User: My target is the Holliday junction resolvase RuvX from Mycoplasmoides: MYFVGLDVGSKTIGIAICNNINGIPSPLTTIKFNSNNYVQAVALLRKKLSFYFNENLIFIIGWPVNKDGSLNNATLRVEQFILELKKQIPKCEYKLQNEQYTTQFANELLFEMNIKSSLRSKNVDKVSALIILEMFLNENK

The starting binder is this nanobody, numbered sequentially along its chain: QVQLVESGGGLVQPGRSLRLSCAASGYDIKYQVMAWYRQAPGKQRELVASILNPSSKRYADSVKGRFTISRDNGKNTVYLQMNSLKPEDTAVYYCNVRFEDYWGQGTQVTVSS

Folding the sequences together gives this model.
């Protein structure tokens, strides 16, 4: 069973992976696509993860929110991504992880995972996906 | 087998309140966006409200300030509190897992004098 963390942006998707519920997640890659082109984004995601689709796979998708709970453009982008994901991969499994966390919390989590803070600044999307995935795994161990 | 069962609909006078419930079985709703839709006769089904968690809720403009969506993950249940009901709210109300093809059978809400 593979758990794949996704940080969905307007031009990039950060990807992290873990091979079981009790495993240690690691950053995988970042895919890049034309702004808001989620047809392209899902096609690239399928190609990059083609090996893992022959295995059991669950997507853990970050769900961005405003502090007041209102919709924002990031939320709408994630909705568009999910709709396209289900269109191209109708049987895919996914779970939505609330992205509310502080920089302090993120740094503490990365420290526990032995991820240097300097690596975070160079790999923002992959590190964000890693945080999303670790938050989910910690809630379900 | 996934089942969504709505309840709490009925006939009420304008200005009154109703609370709808949607009990899910065979599916854990904790990590899913849950939604209420409604469909009036001769109209297209429209989103009324959706929720992932207390800090991530959406409402149609026509119901903002009057309707409140909530959930109890321990009971695997979603609620819609409908206050200050108007005749325009008359419809069949459906519970749905937002990005899946899982729908309840609907519950009728009729607001009339």

How does it sit?

Model: In CDR1, Y31 pairs backbones with target L96, and Q32 meets target Y94. Binder V33, L52, S56 and F99 surround target W63. Binder R58 and R98 form salt bridges with target E79, and binder E100 forms one with target K86. All structures and outcomes here are model predictions, untested by experiment.

User: The first trial changes Y to L at position 31, S to R at position 55 and F to W at position 99. What happens?

Model: Besides pairing backbones, Y31 rests against target K95 and F136 and hydrogen-bonds to E139 and N140. S55 grazes the target loop around N66, and F99 contacts target W63, E79, I82 and L83. The result is a large predicted loss, with no reliable pose. Disturbing two aromatic anchors may explain it, though no replacement is isolated.

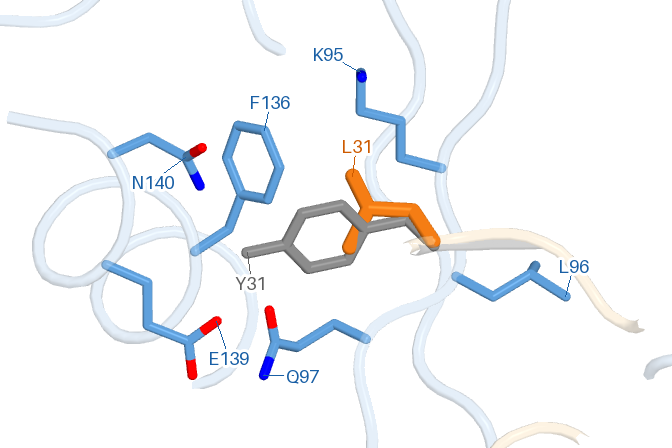
Y to L at position 31, overlaid on the earlier pose, with the old side chain gray, the new orange, and target residues including K95 and F136 blue. In every panel, a dashed line is a polar contact in that particular model; the text goes by what most predictions agree on, which may be fewer bonds.

User: What about Q to K at position 32, S to E at position 55 and R to K at position 98?

Model: Q32 lies against target Y94, hydrogen-bonding to its backbone and side chain. S55 skims the loop, and R98 pairs with target E79. This set is computed to be favorable and becomes the incumbent. K32 keeps the packing and backbone bond, K98 keeps the salt bridge, and E55 makes only glancing contact. Binder N53 gains a hydrogen bond to target N98, which may help, while binder R58 loses its salt bridge. No single replacement can take the credit.

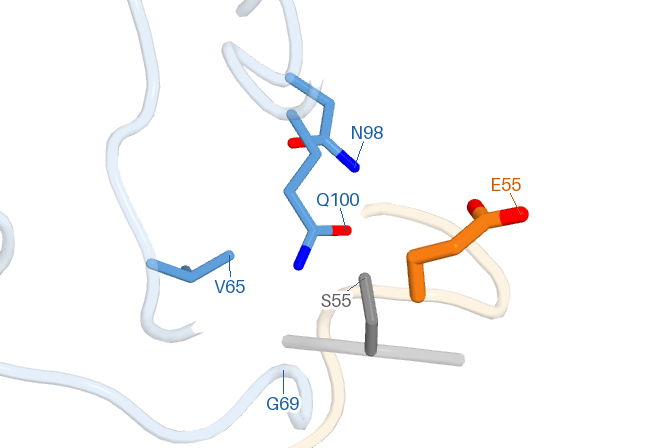
S to E at position 55, with target V65, G69, N98 and Q100.

User: And L to T at position 52, E to L at position 55 and K to T at position 57?

Model: L52 covers target W63, L96 and N98, while E55 and K57 brush the target loop around G69. Computed binding goes down. T52 touches and hydrogen-bonds to W63 alone, L55 finds no lasting partner, T57 grazes target L71, and binder N53 loses target N98. Reduced hydrophobic coverage may contribute.

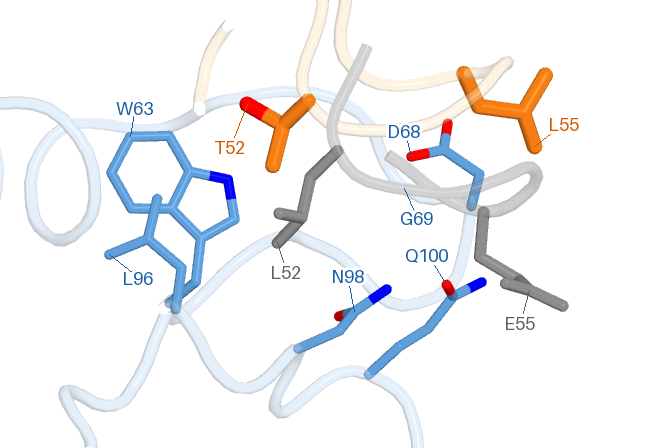
L to T at position 52 and E to L at position 55, with target W63, G69 and L96.

User: What does E to A at position 55 do alone?

Model: E55 lightly touches target V65, D68, G69, N98 and Q100. The replacement is predicted to diminish binding. Alanine grazes only G69 and Q100, so this edge may prefer a polar side chain, although such faint contacts explain little.

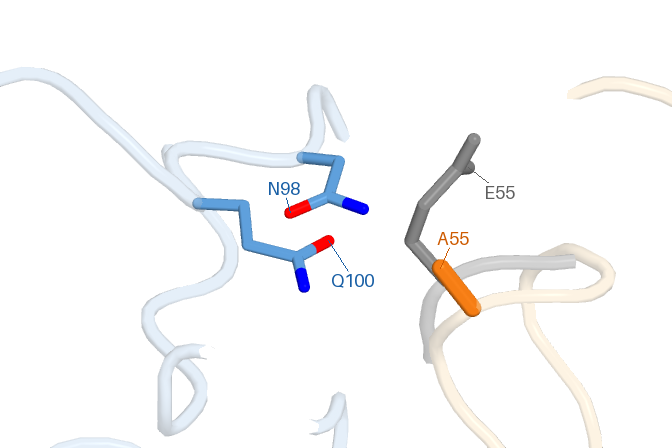
E to A at position 55, with target N98 and Q100.

User: How about Y to R at position 31, V to F at position 33 and S to G at position 56?

Model: Y31 holds the target patch around K95 and F136, V33 touches target W63, and S56 hydrogen-bonds to W63 and contacts target V65. The combination is computed to be strongly unfavorable. No dependable pose emerges, so lost tyrosine contacts and crowding at W63 are only possible causes.

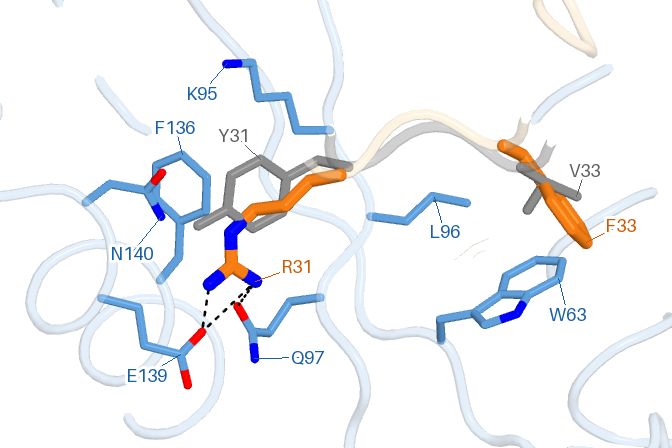
Y to R at position 31 and V to F at position 33, with target W63, K95 and F136.

User: And Y to E at position 31, V to F at position 33 and S to F at position 56?

Model: Again, Y31 sits against target K95 and F136, with V33 and S56 at target W63. Computed binding drops sharply, and the binder's placement is uncertain. Both this trial and the previous one remove the tyrosine and enlarge position 33, so either change could be responsible, as could losing S56.

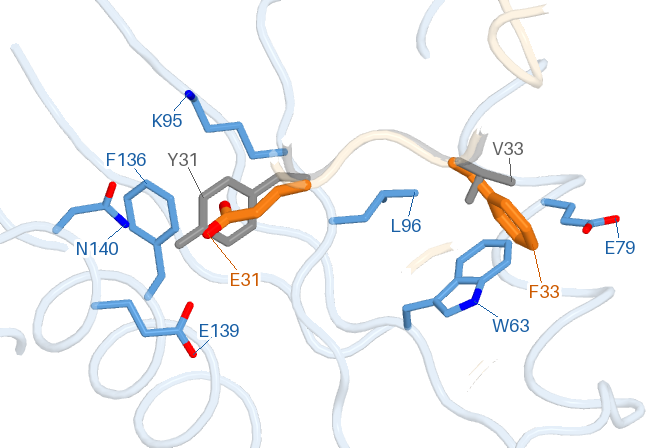
Y to E at position 31 and V to F at position 33, overlaid on the earlier pose, with target W63, K95 and F136.

User: What follows from L to M at position 52?

Model: L52 lies against target W63, L96 and N98. This is a predicted gain, and M52 joins the incumbent. Methionine keeps W63 and L96. Binder E55 and S56 engage target G69, and R58 regains target E79, although S56 loses target W63 and V65 and Y31 loses target E139. A flexible, unbranched side chain may let CDR2 settle more comfortably.

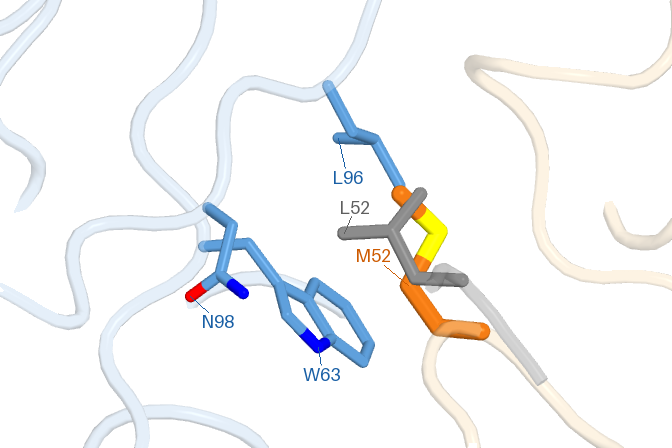
L to M at position 52, with target W63, L96 and N98.

User: What about K to W at position 32?

Model: K32 runs alongside target Y94 and hydrogen-bonds to its backbone. The predicted loss is large, and no trustworthy pose remains. The rigid indole probably cannot reproduce lysine's fit and bond.

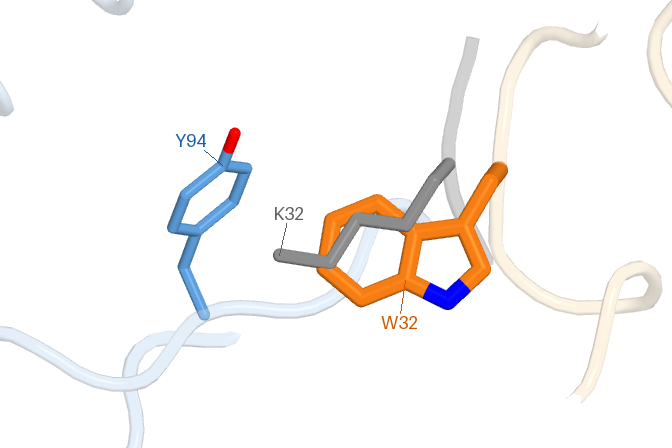
K to W at position 32, with target Y94.

User: And K to L at position 32?

Model: The lysine offers target Y94 both packing and a hydrogen bond. Leucine is predicted to diminish binding greatly. It still touches Y94 but has no side-chain donor, which suggests that the bond, or perhaps the charge, matters.

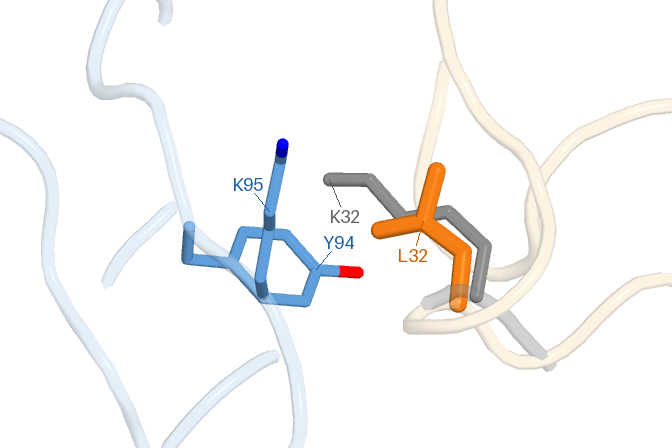
K to L at position 32, with target Y94 and K95.

User: How does E to S at position 55 fare?

Model: In the incumbent, E55 presses against target D68 and G69. Computed binding goes up, so the original serine is carried forward. It now makes backbone-mediated hydrogen bonds with target N66, and binder S56 trades target G69 for W63. Serine plausibly supplies a hydroxyl that alanine lacks without putting a negative charge beside D68.

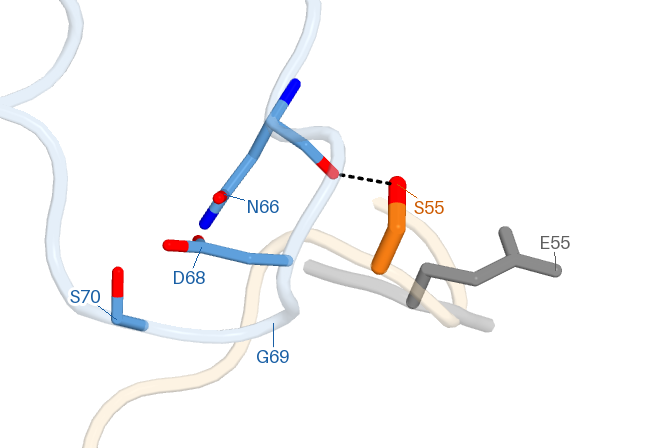
E to S at position 55, with target N66, D68, G69 and S70.

User: Suppose the replacements are K to Q at position 32, M to L at position 52 and S to G at position 55?

Model: K32 holds target Y94, M52 covers target W63 and L96, and S55 bonds to target N66. Together the replacements are computed to be highly unfavorable. Q32 and L52 keep those partners, but G55 loses N66. Binder S56 also leaves W63, and binder K98 loses a backbone hydrogen bond to Y94. A looser hold around N66 and W63 may be part of the cost.

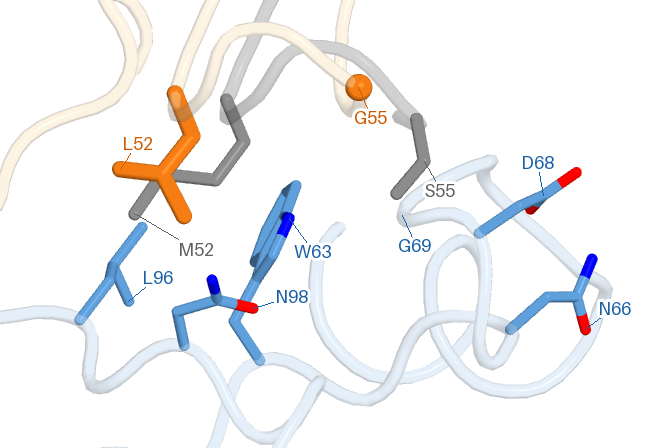
S to G at position 55 and M to L at position 52, with target W63, N66 and L96.

User: What about V to P at position 33, M to F at position 52 and S to Y at position 55?

Model: V33 and M52 flank target W63, with S55 at target N66. A large predicted loss follows. P33 contacts target Y94 and L96 instead, F52 adds target N98, Y55 moves to target Q100, and K32 gains a salt bridge with target E93. These additions apparently cannot offset the lost N66 bonds or possible backbone strain from proline.

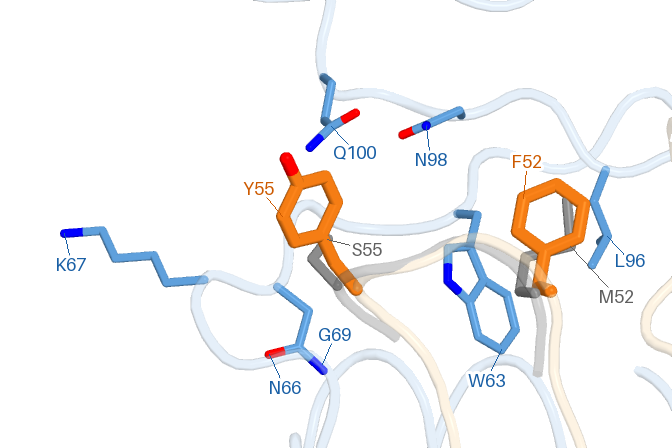
S to Y at position 55 and M to F at position 52, with target W63, N66 and Q100.

User: And F to M at position 99?

Model: F99 leans on the target helix at E79, I82 and L83. Methionine is computed to be unfavorable. It reaches the same residues, while binder K98 loses its bond to target Y94 and binder E100 gains one. The flat ring probably fills this surface better than a flexible chain.

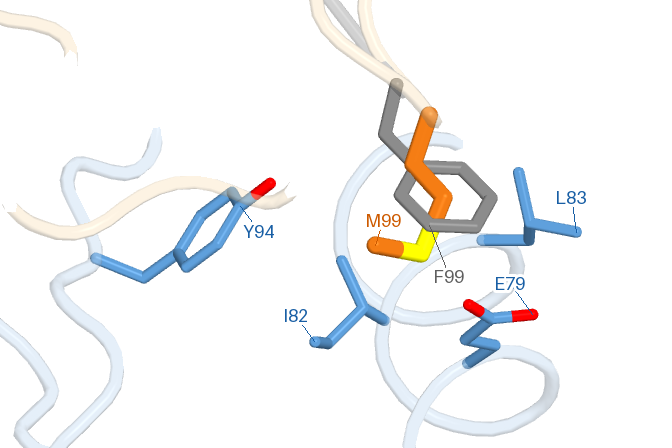
F to M at position 99, with target E79, I82, L83 and Y94.

User: What comes of K to Q at position 32, V to I at position 33 and M to L at position 52?

Model: K32 meets target Y94, while V33 and M52 share target W63. Computed binding goes down steeply. All three positions keep their partners, and I33 adds target L96, but binder S56 loses W63. Giving up methionine probably contributes, given its earlier predicted gain, though the contacts do not explain so large a drop.

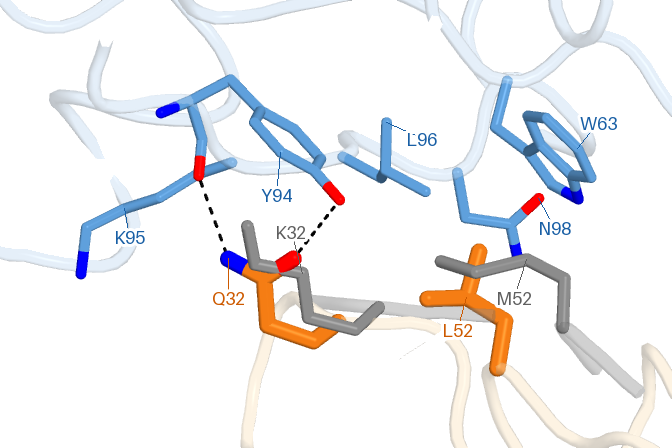
M to L at position 52 and K to Q at position 32, with target W63, Y94 and L96.

User: How about M to I at position 52, R to S at position 58 and F to Y at position 99?

Model: M52 covers target W63 and L96, R58 touches target L71 and pairs with E79, and F99 sits on the target helix. This trial is predicted to diminish binding substantially. I52 keeps its partners, and Y99 adds W63 and a hydrogen bond to E79, but S58 has no stable contact and binder S56 leaves W63. Losing the arginine is a plausible cause, inseparable here from the other replacements.

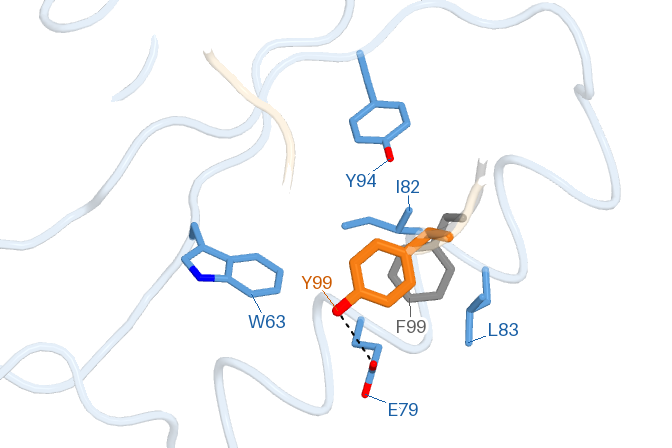
F to Y at position 99, with target W63, E79, I82 and L83.

User: What does N to H at position 53 do?

Model: N53 hydrogen-bonds to target N98. Histidine brings a large predicted loss. It touches N98 without that bond, and binder S56 shifts from target W63 to G69. The compact amide seems to offer a bonding geometry that the ring cannot match.

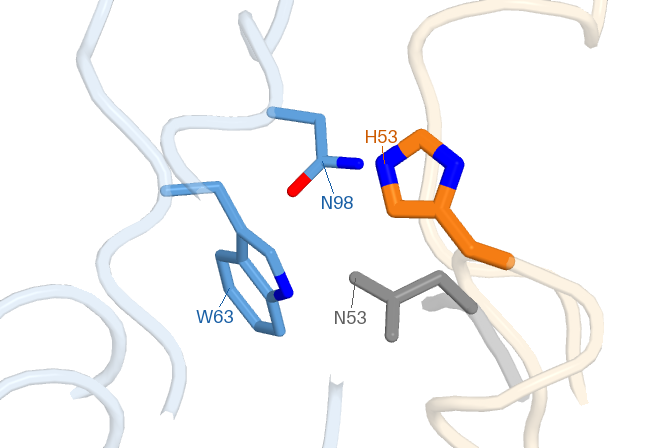
N to H at position 53, with target W63 and N98.

User: Which design is best overall, and what does this target want?

Model: The best carries Q to K at position 32, L to M at position 52 and R to K at position 98. It shows a large predicted gain over the start, with a confidently modelled interface.

Its sequence is: QVQLVESGGGLVQPGRSLRLSCAASGYDIKYKVMAWYRQAPGKQRELVASIMNPSSKRYADSVKGRFTISRDNGKNTVYLQMNSLKPEDTAVYYCNVKFEDYWGQGTQVTVSS

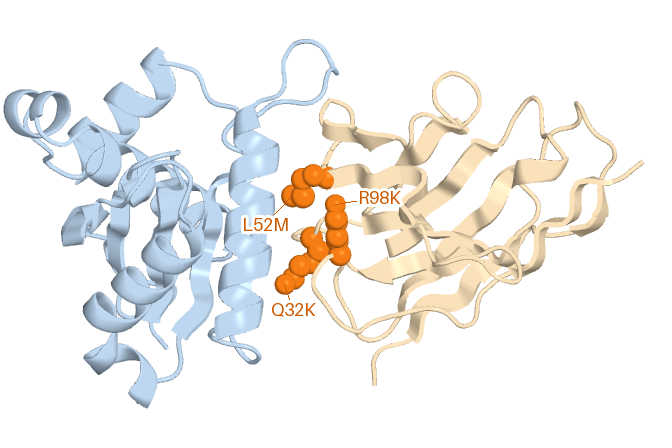
The whole final complex, with the target pale blue, the binder pale orange and side chains that differ from the start as orange spheres.

The predictions favor hydrophobic cover for target W63 and L96, with flexible methionine at binder position 52, and phenylalanine at 99 against the target helix. Around these they favor specific polar partners: lysine at 32 for the backbone of target Y94, asparagine at 53 for target N98, and serine at 55 for target N66.

Binder Y31, V33 and S56 also carry the modelled interface, as do salt bridges from binder R58 and K98 to target E79 and from binder E100 to target K86, though no trial isolates them. The predictions disfavor leucine or tryptophan at 32, histidine at 53, alanine or glutamate at 55 and methionine at 99, along with the combinations that replace Y31, V33 or R58.